The target was a DUF306 domain-containing protein from an unclassified Devosia, and the sequence used may represent a single domain of it. The binding site combined a helical stretch rich in alanine, a neighbouring loop that carries an exposed tryptophan, and a few strand residues.

Target sequence: MSLRSLPLVCLLAIATASPAFAGGSLLYGNWALEELRDGVVTPGVRTTLQVEPDGRASGSGGCNSFGGGVTINDNALQFTDIAWTEMACEPATMAQEASFFAVLAATVKFHAEPGVLVLIDSAGSKLATLRAL

Starting sequence of the 83-residue minibinder: QNERSRLEKILKYFFRLMDKYIKELIKNEDPSDEDVDELEDIQKDLEEKAEEDPVEAFEEMIEFFRFIAELAERRRENGDDNQ

Computed backbone of the complex, before any changes:
């Protein structure tokens, strides 16, 4: 007398939690300035911005390097505590750098798509367009 | 408010830079008295505006550097035409 018990297959379909790895914000990365609302982007003058997930921002205005912080909340963006080197370059380079530092100071929002970053002022106006590097 | 404070800090840096460029222009080139007077008047107007409206002063400062860049560009293009 021996009843063979069949093991009940417990199908715990654990819905695999998709990796909690959401793609990072499109904001994070390395960007090159392409267009300014209130200035000229001079060929050969390279303006760059790097935004890191840990809240750091850095790059070059064209002549001087800069670094500091950034606060990000949804589409809100504010650069904080930006410091820069104080070198002097050609006037066209300095004009572009001044325009870009003004953009950093005036930015309150952003719009990002793959390869494109747009910085936006408090009036909702585009300040600058940057391209992914 | 924080935006104004950041703009004021940036303006302070660029005012030192503008003064340097005017001094270097005088030292290394032979600018006309009229060009020097105009540059110094722009600088004075910018410093006054920075107290009232830092955003507007910043925009005018960018135009100052663009003006200097255009002068340098035109001198290179025209330096060969005149004896």

The binder met the site with helices 1 and 3. Helix 1 ran from target A105 and A106, past W84 and F101, to A88 and M94, while helix 3 lay against the target's helical stretch from P91 to A102. All structures and changes in binding described here were computed, and none was measured. Each variant carried one swap in the binder and was compared with the parent sequence, meaning the best design up to that point.

## Variant 1: D80A

Once D80A was introduced, the predicted interaction between binder and target persisted essentially unaltered. Position 80 lay at the far end of helix 3, where neither aspartate nor alanine made steady contact with the target. Removing a charge so far from the interface apparently mattered little, and the swap was not kept.

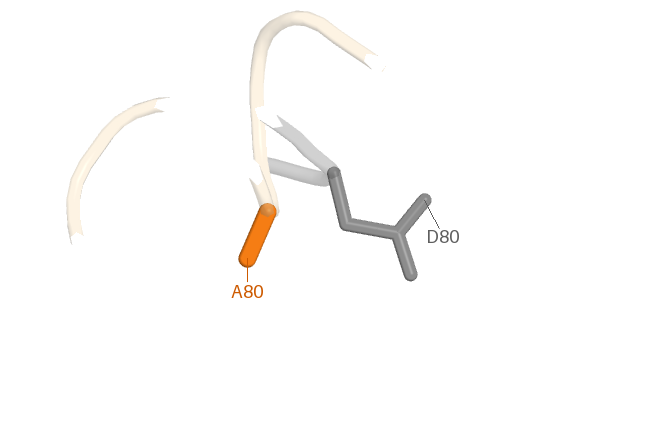
The D80A swap, with no target residue near enough to draw; close-ups show the old side chain in gray, the new one in orange and target residues in blue. In every panel, a dashed line is a polar contact in that particular model; the text follows the consensus of the predictions, so the two can differ.

## Variant 2: A72V

The A72V variant was built from the parent sequence and was predicted to be the stronger binder. Neither side chain at this helix 3 position touched the target steadily. Elsewhere, target M94 exchanged its packing partner from binder L17 to binder F14. The larger, branched valine may have adjusted how the binder's helices sat together, but the contacts did not establish a cause. A72V was carried forward into the parent sequence.

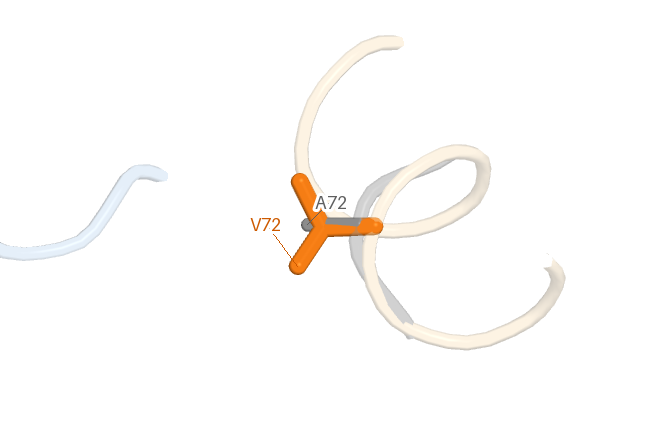
The A72V swap, with no target residue close enough to be shown.

## Variant 3: F14K

For F14K, the model expected binding to fall sharply. Binder F14, in the middle of helix 1, had packed against target M94 and A98, whereas the lysine variant could not be placed on the target with confidence. Lysine probably failed to replace the broad ring while forcing a charge into a largely nonpolar patch, even with target E97 nearby. The swap was discarded.

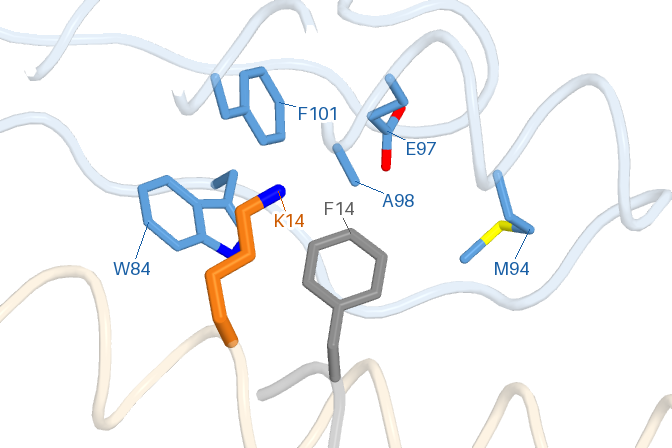
The F14K swap beside target W84, M94, E97, A98 and F101.

## Variant 4: K9T

With K9T in place, the modelled interaction weakened. Binder K9 on helix 1 had rested on target W84, which threonine only grazed. Binder Y13 also lost a hydrogen bond that it made in the parent to the backbone of target M87, and binder K20 left target A88. The long, flexible carbon chain of lysine can lie along an aromatic ring, and threonine was probably too short to do so. K9 was retained.

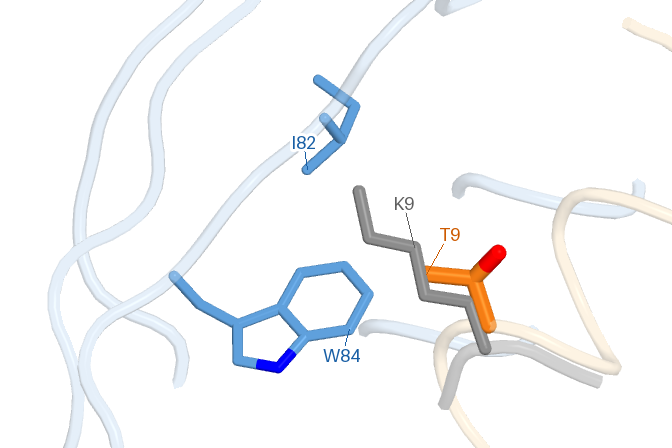
The K9T swap with target I82 and W84.

## Variant 5: Y21I

Y21I gave a variant predicted to bind neither more strongly nor more weakly than the parent sequence. On helix 1, binder Y21 had packed on target A88, P91 and M94 and hydrogen-bonded to the backbone of C89. Isoleucine kept only M94, and the binder shifted on the target.

Binder F14 gained target A102, and binder L17 gained M94 and A98. Near the start of the helix, binder E3 lost its packing on target A106, and R6 and L7 lost theirs on A105. The new nonpolar contacts may have offset the losses. With no net gain, the parent kept Y21.

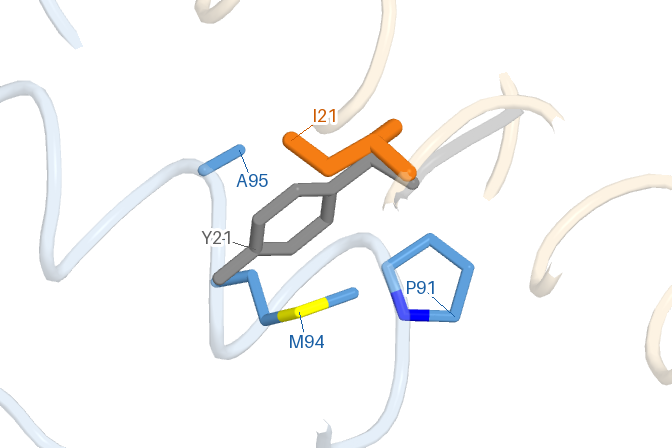
The Y21I swap with target P91, M94 and A95, the old binder laid onto the new pose.

## Variant 6: I10H

The model expected binding to drop steeply for I10H. Binder I10 on helix 1 had packed against both W84 and F101 of the target, and with histidine there, no reliable binding arrangement emerged. A branched hydrocarbon suits the space beside these aromatic rings. Histidine is flat and polar, and its nitrogens probably found no partners there. The swap was dropped.

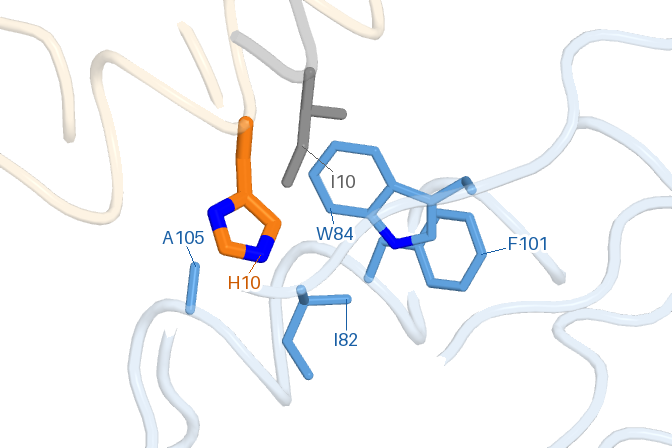
The I10H swap among target I82, W84, F101 and A105.

## Variant 7: F14V

Once F14V was introduced, the predicted interaction weakened. The phenylalanine had covered target M94 and A98, but valine merely brushed A98. Binder Y13 picked up target F101 and binder L17 picked up M94. Meanwhile, binder K9 lost target W84, binder I62 lost target S99, and the Y13 bond to the target M87 backbone disappeared.

Together with F14K, this suggested that position 14 needed bulk as well as a mostly nonpolar surface. The small side chain of target A98 leaves room that a ring can fill and valine probably could not. The parent sequence was unchanged.

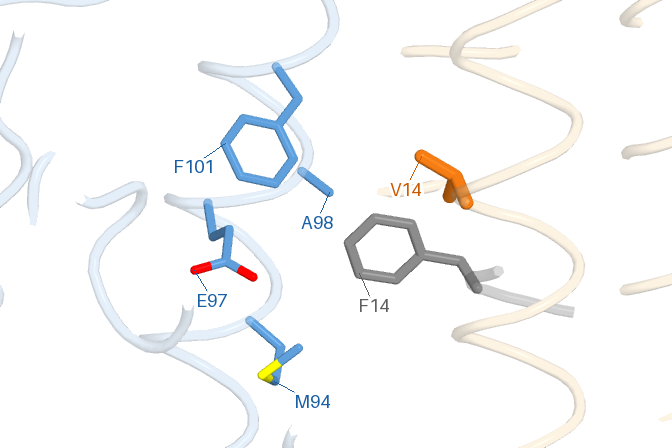
The F14V swap facing target M94, E97, A98 and F101.

## Variant 8: L17A

The L17A variant, built from the same parent, was the weaker binder in the prediction and was set aside. Binder L17 on helix 1 had touched target A88 and M94 only lightly, and alanine kept just a faint contact with M94. So small a change in contacts did not fully explain the outcome. Leucine may have sheltered the edge of the nonpolar patch or supported neighbouring binder side chains.

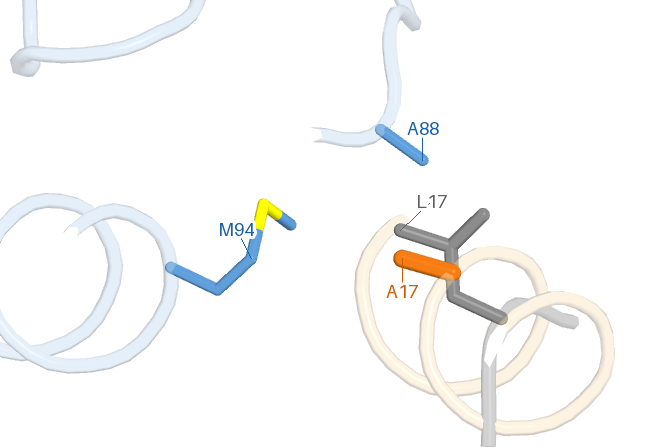
The L17A swap near target A88 and M94.

## Variant 9: R6T

For R6T, binding was expected to fall. Binder R6, early in helix 1, had packed on target A105 and hydrogen-bonded to its backbone. Threonine kept the packing but not the bond, probably because it lacked the reach of arginine.

Other contacts rearranged. Binder K9 left target W84 and formed a salt bridge with target D81, while binder I10 gained target A105 and binder R16 gained packing on target E86. Binder F14 lost target M94, and the Y13 bond to target M87 was lost too. The new contacts evidently did not compensate, and R6 stayed.

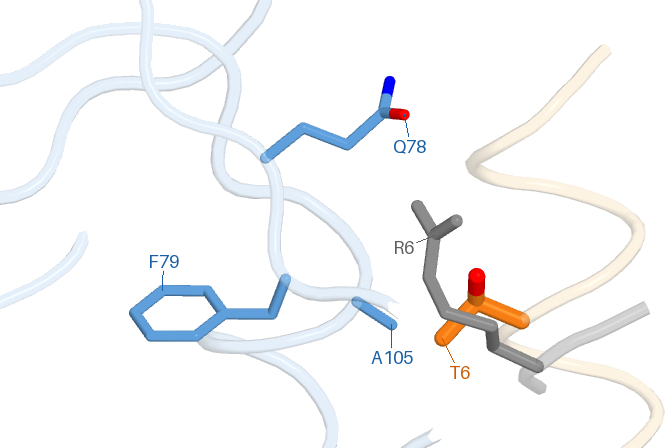
The R6T swap with target Q78, F79 and A105.

## Variant 10: K9E

Introducing K9E weakened the computed interaction. Like threonine, glutamate made only glancing contact with target W84, on which the lysine had packed. Binder F14 lost target M94, and binder Y13 lost its bond to the target M87 backbone. Glutamate offers less hydrocarbon than lysine, and its negative charge may be a poor match for the electron-rich tryptophan ring and nearby target D81. The swap was not adopted.

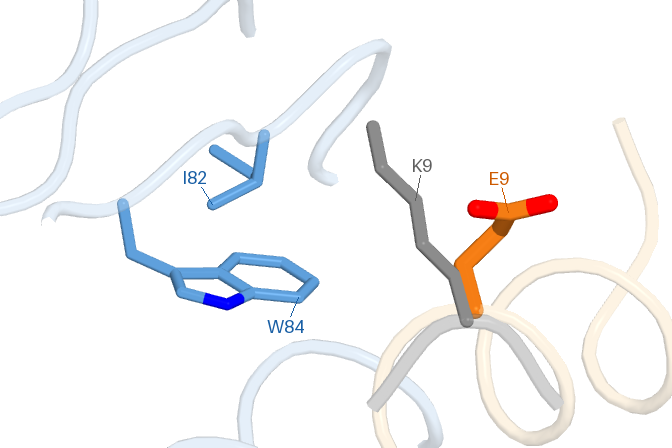
The K9E swap next to target I82 and W84.

## Variant 11: I10Q

The I10Q variant was predicted to be a weaker binder than its parent. Where isoleucine had packed on target W84 and F101, glutamine only skimmed I82, W84 and A105, and the binder moved. Binder F14 gained target W84 and A102, and binder K20 hydrogen-bonded to the backbone of target E86. However, binder E3 came away from target A106, and binder R6 lost both its packing and its bond at A105.

Both polar replacements at position 10 therefore pointed to a need for a hydrophobic side chain. The flexibility of glutamine may explain why it cost less than histidine. I10 was kept.

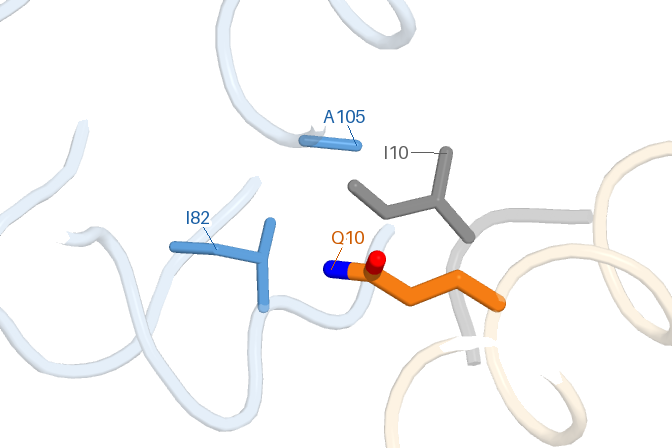
The I10Q swap with target I82 and A105, the old binder superimposed on the new pose.

## Variant 12: A69F

For A69F, the model expected a large fall in binding. Binder A69 on helix 3 had sat against target P91 and A92, and the phenylalanine variant yielded no dependable model of the complex. The methyl group of alanine allows helices to approach closely, and a ring probably could not fit in the same gap. The parent kept A69.

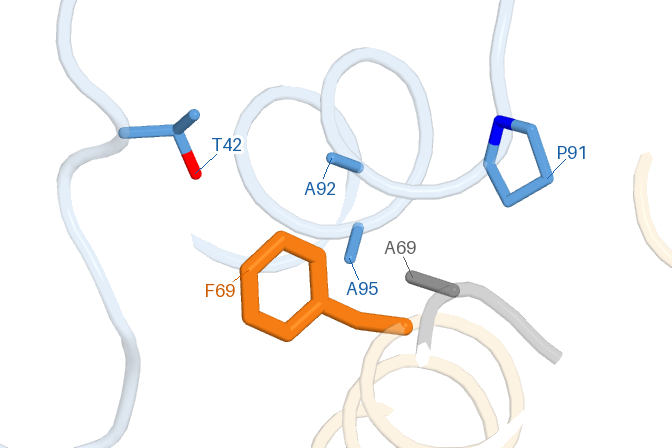
The A69F swap with target T42, P91, A92 and A95.

## Variant 13: R66E

Once R66E was introduced, the modelled interaction became weaker. Binder R66 on helix 3 had packed on target A95, whereas glutamate lay loosely near D38, G39, A95 and S99. Binder Y13 gained a hydrogen bond to target E97 but lost the one to M87, and binder K9 and F14 lost target W84 and M94, respectively. The shorter side chain probably packed less well, and its negative charge may have been repelled by target D38. R66 was retained.

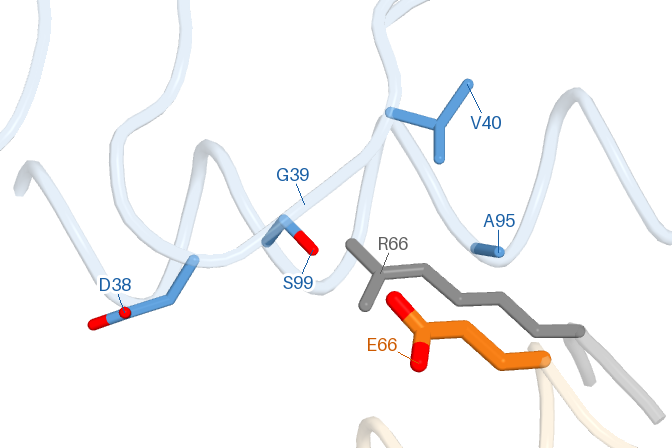
The R66E swap near target D38, G39, V40, A95 and S99.

## Variant 14: F14Y

The F14Y variant was built from the parent sequence and was the stronger predicted binder. Tyrosine preserved the packing of phenylalanine on target M94 and A98, added packing on F101, and hydrogen-bonded to E97. Unlike lysine and valine, it kept the ring that this patch seemed to require, and its hydroxyl found an acidic partner at the rim. F14Y joined A72V in the parent sequence.

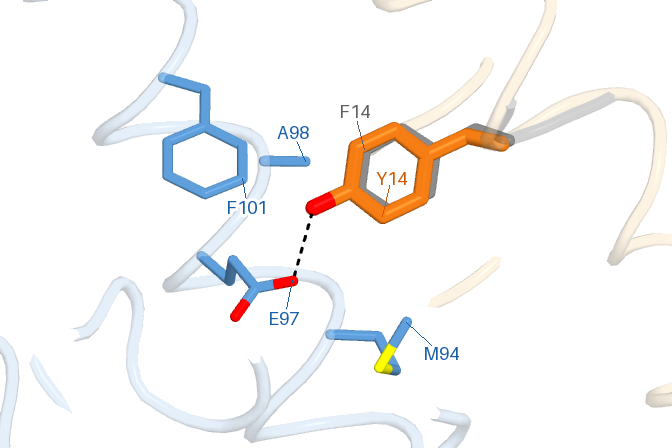
The F14Y swap with target M94, E97, A98 and F101.

## Variant 15: Y13F

For Y13F, the model expected binding to rise. Binder Y13 on helix 1 had packed on target W84 and E86 and hydrogen-bonded to target N64 and the backbone of M87. Phenylalanine kept the packing and gave up the bonds.

The contacts alone did not account for the gain. Possibly the bonds had not repaid the cost of removing water from the hydroxyl. The result also cautioned against blaming earlier setbacks on the lost bond to target M87. Y13F was carried forward.

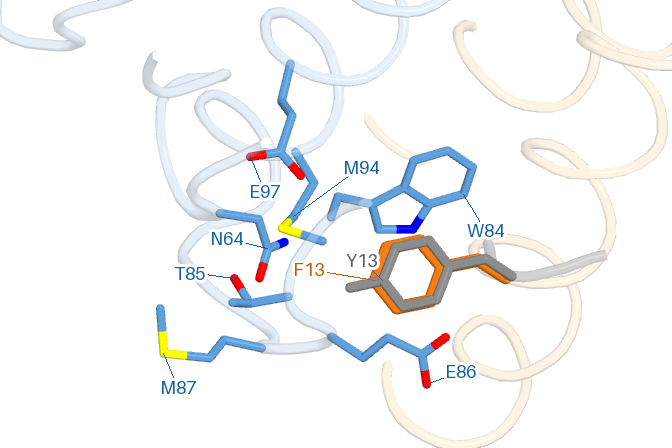
The Y13F swap amid target N64, W84, T85, E86, M87, M94 and E97.

## Variant 16: K9Y

With K9Y introduced, the predicted interaction weakened greatly. In this parent, binder K9 only grazed target W84, whereas tyrosine packed against it, so the contacts did not explain the loss. Threonine, glutamate and tyrosine all removed a positive charge and all fared worse. Charge or flexibility may thus have mattered more at position 9 than contact with the tryptophan. The swap was rejected.

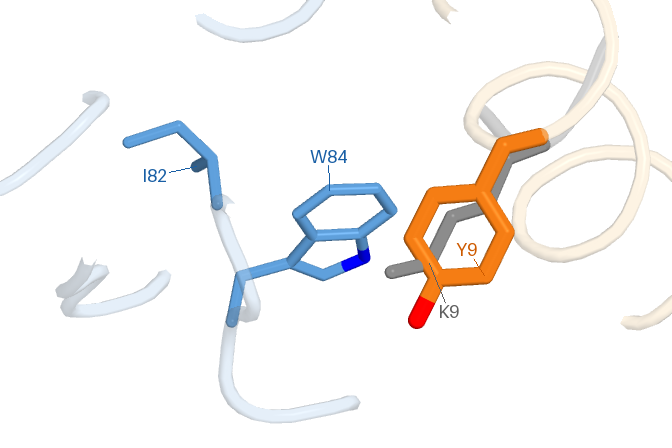
The K9Y swap alongside target I82 and W84.

## The final design and what the target favored

The best design was variant 15, which carried Y13F+F14Y+A72V. It was predicted to bind far better than the starting design, and its interface was modelled with confidence.

Final sequence: QNERSRLEKILKFYFRLMDKYIKELIKNEDPSDEDVDELEDIQKDLEEKAEEDPVEAFEEMIEFFRFIAELVERRRENGDDNQ

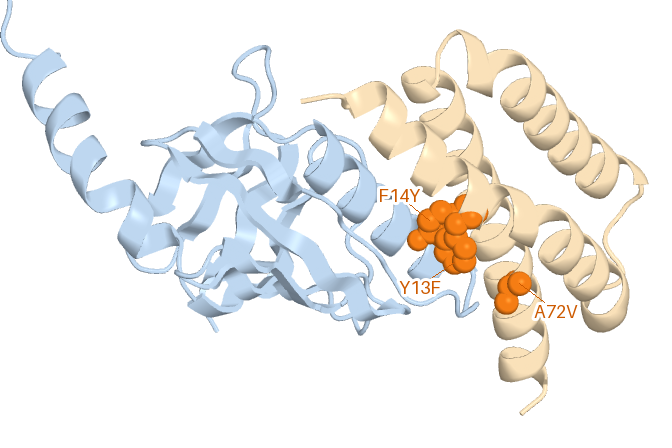
The whole final complex, with the target in pale blue, the binder in pale orange and the side chains that differ from the start as orange spheres.

The predictions favored a hydrophobic core on binder helix 1: isoleucine at position 10 against target W84 and F101, phenylalanine at 13 against W84 and E86, and tyrosine at 14 over M94, A98 and F101. A hydroxyl helped at 14, where it reached target E97, whereas position 13 did better without one. Binder position 17 preferred leucine to alanine, while 21 accepted either tyrosine or isoleucine.

On helix 3, the predictions favored a small residue at binder position 69 against target P91 and A92, and valine over alanine at 72, away from direct contact. Binder F58, M61, I62, F65 and I68 completed the nonpolar face but were not varied.

Around the edge, long, positively charged binder side chains were preferred: R6 at the backbone of target A105, K9 near W84, and R66, which finally packed on target V40. Binder R16 formed a salt bridge with target E86, though it was untested. The predictions argued against polar residues at binder position 10, a charged or small residue at 14, shortening at 6 or 17, acids at 9 or 66, threonine at 9, and aromatic rings at 9 or 69.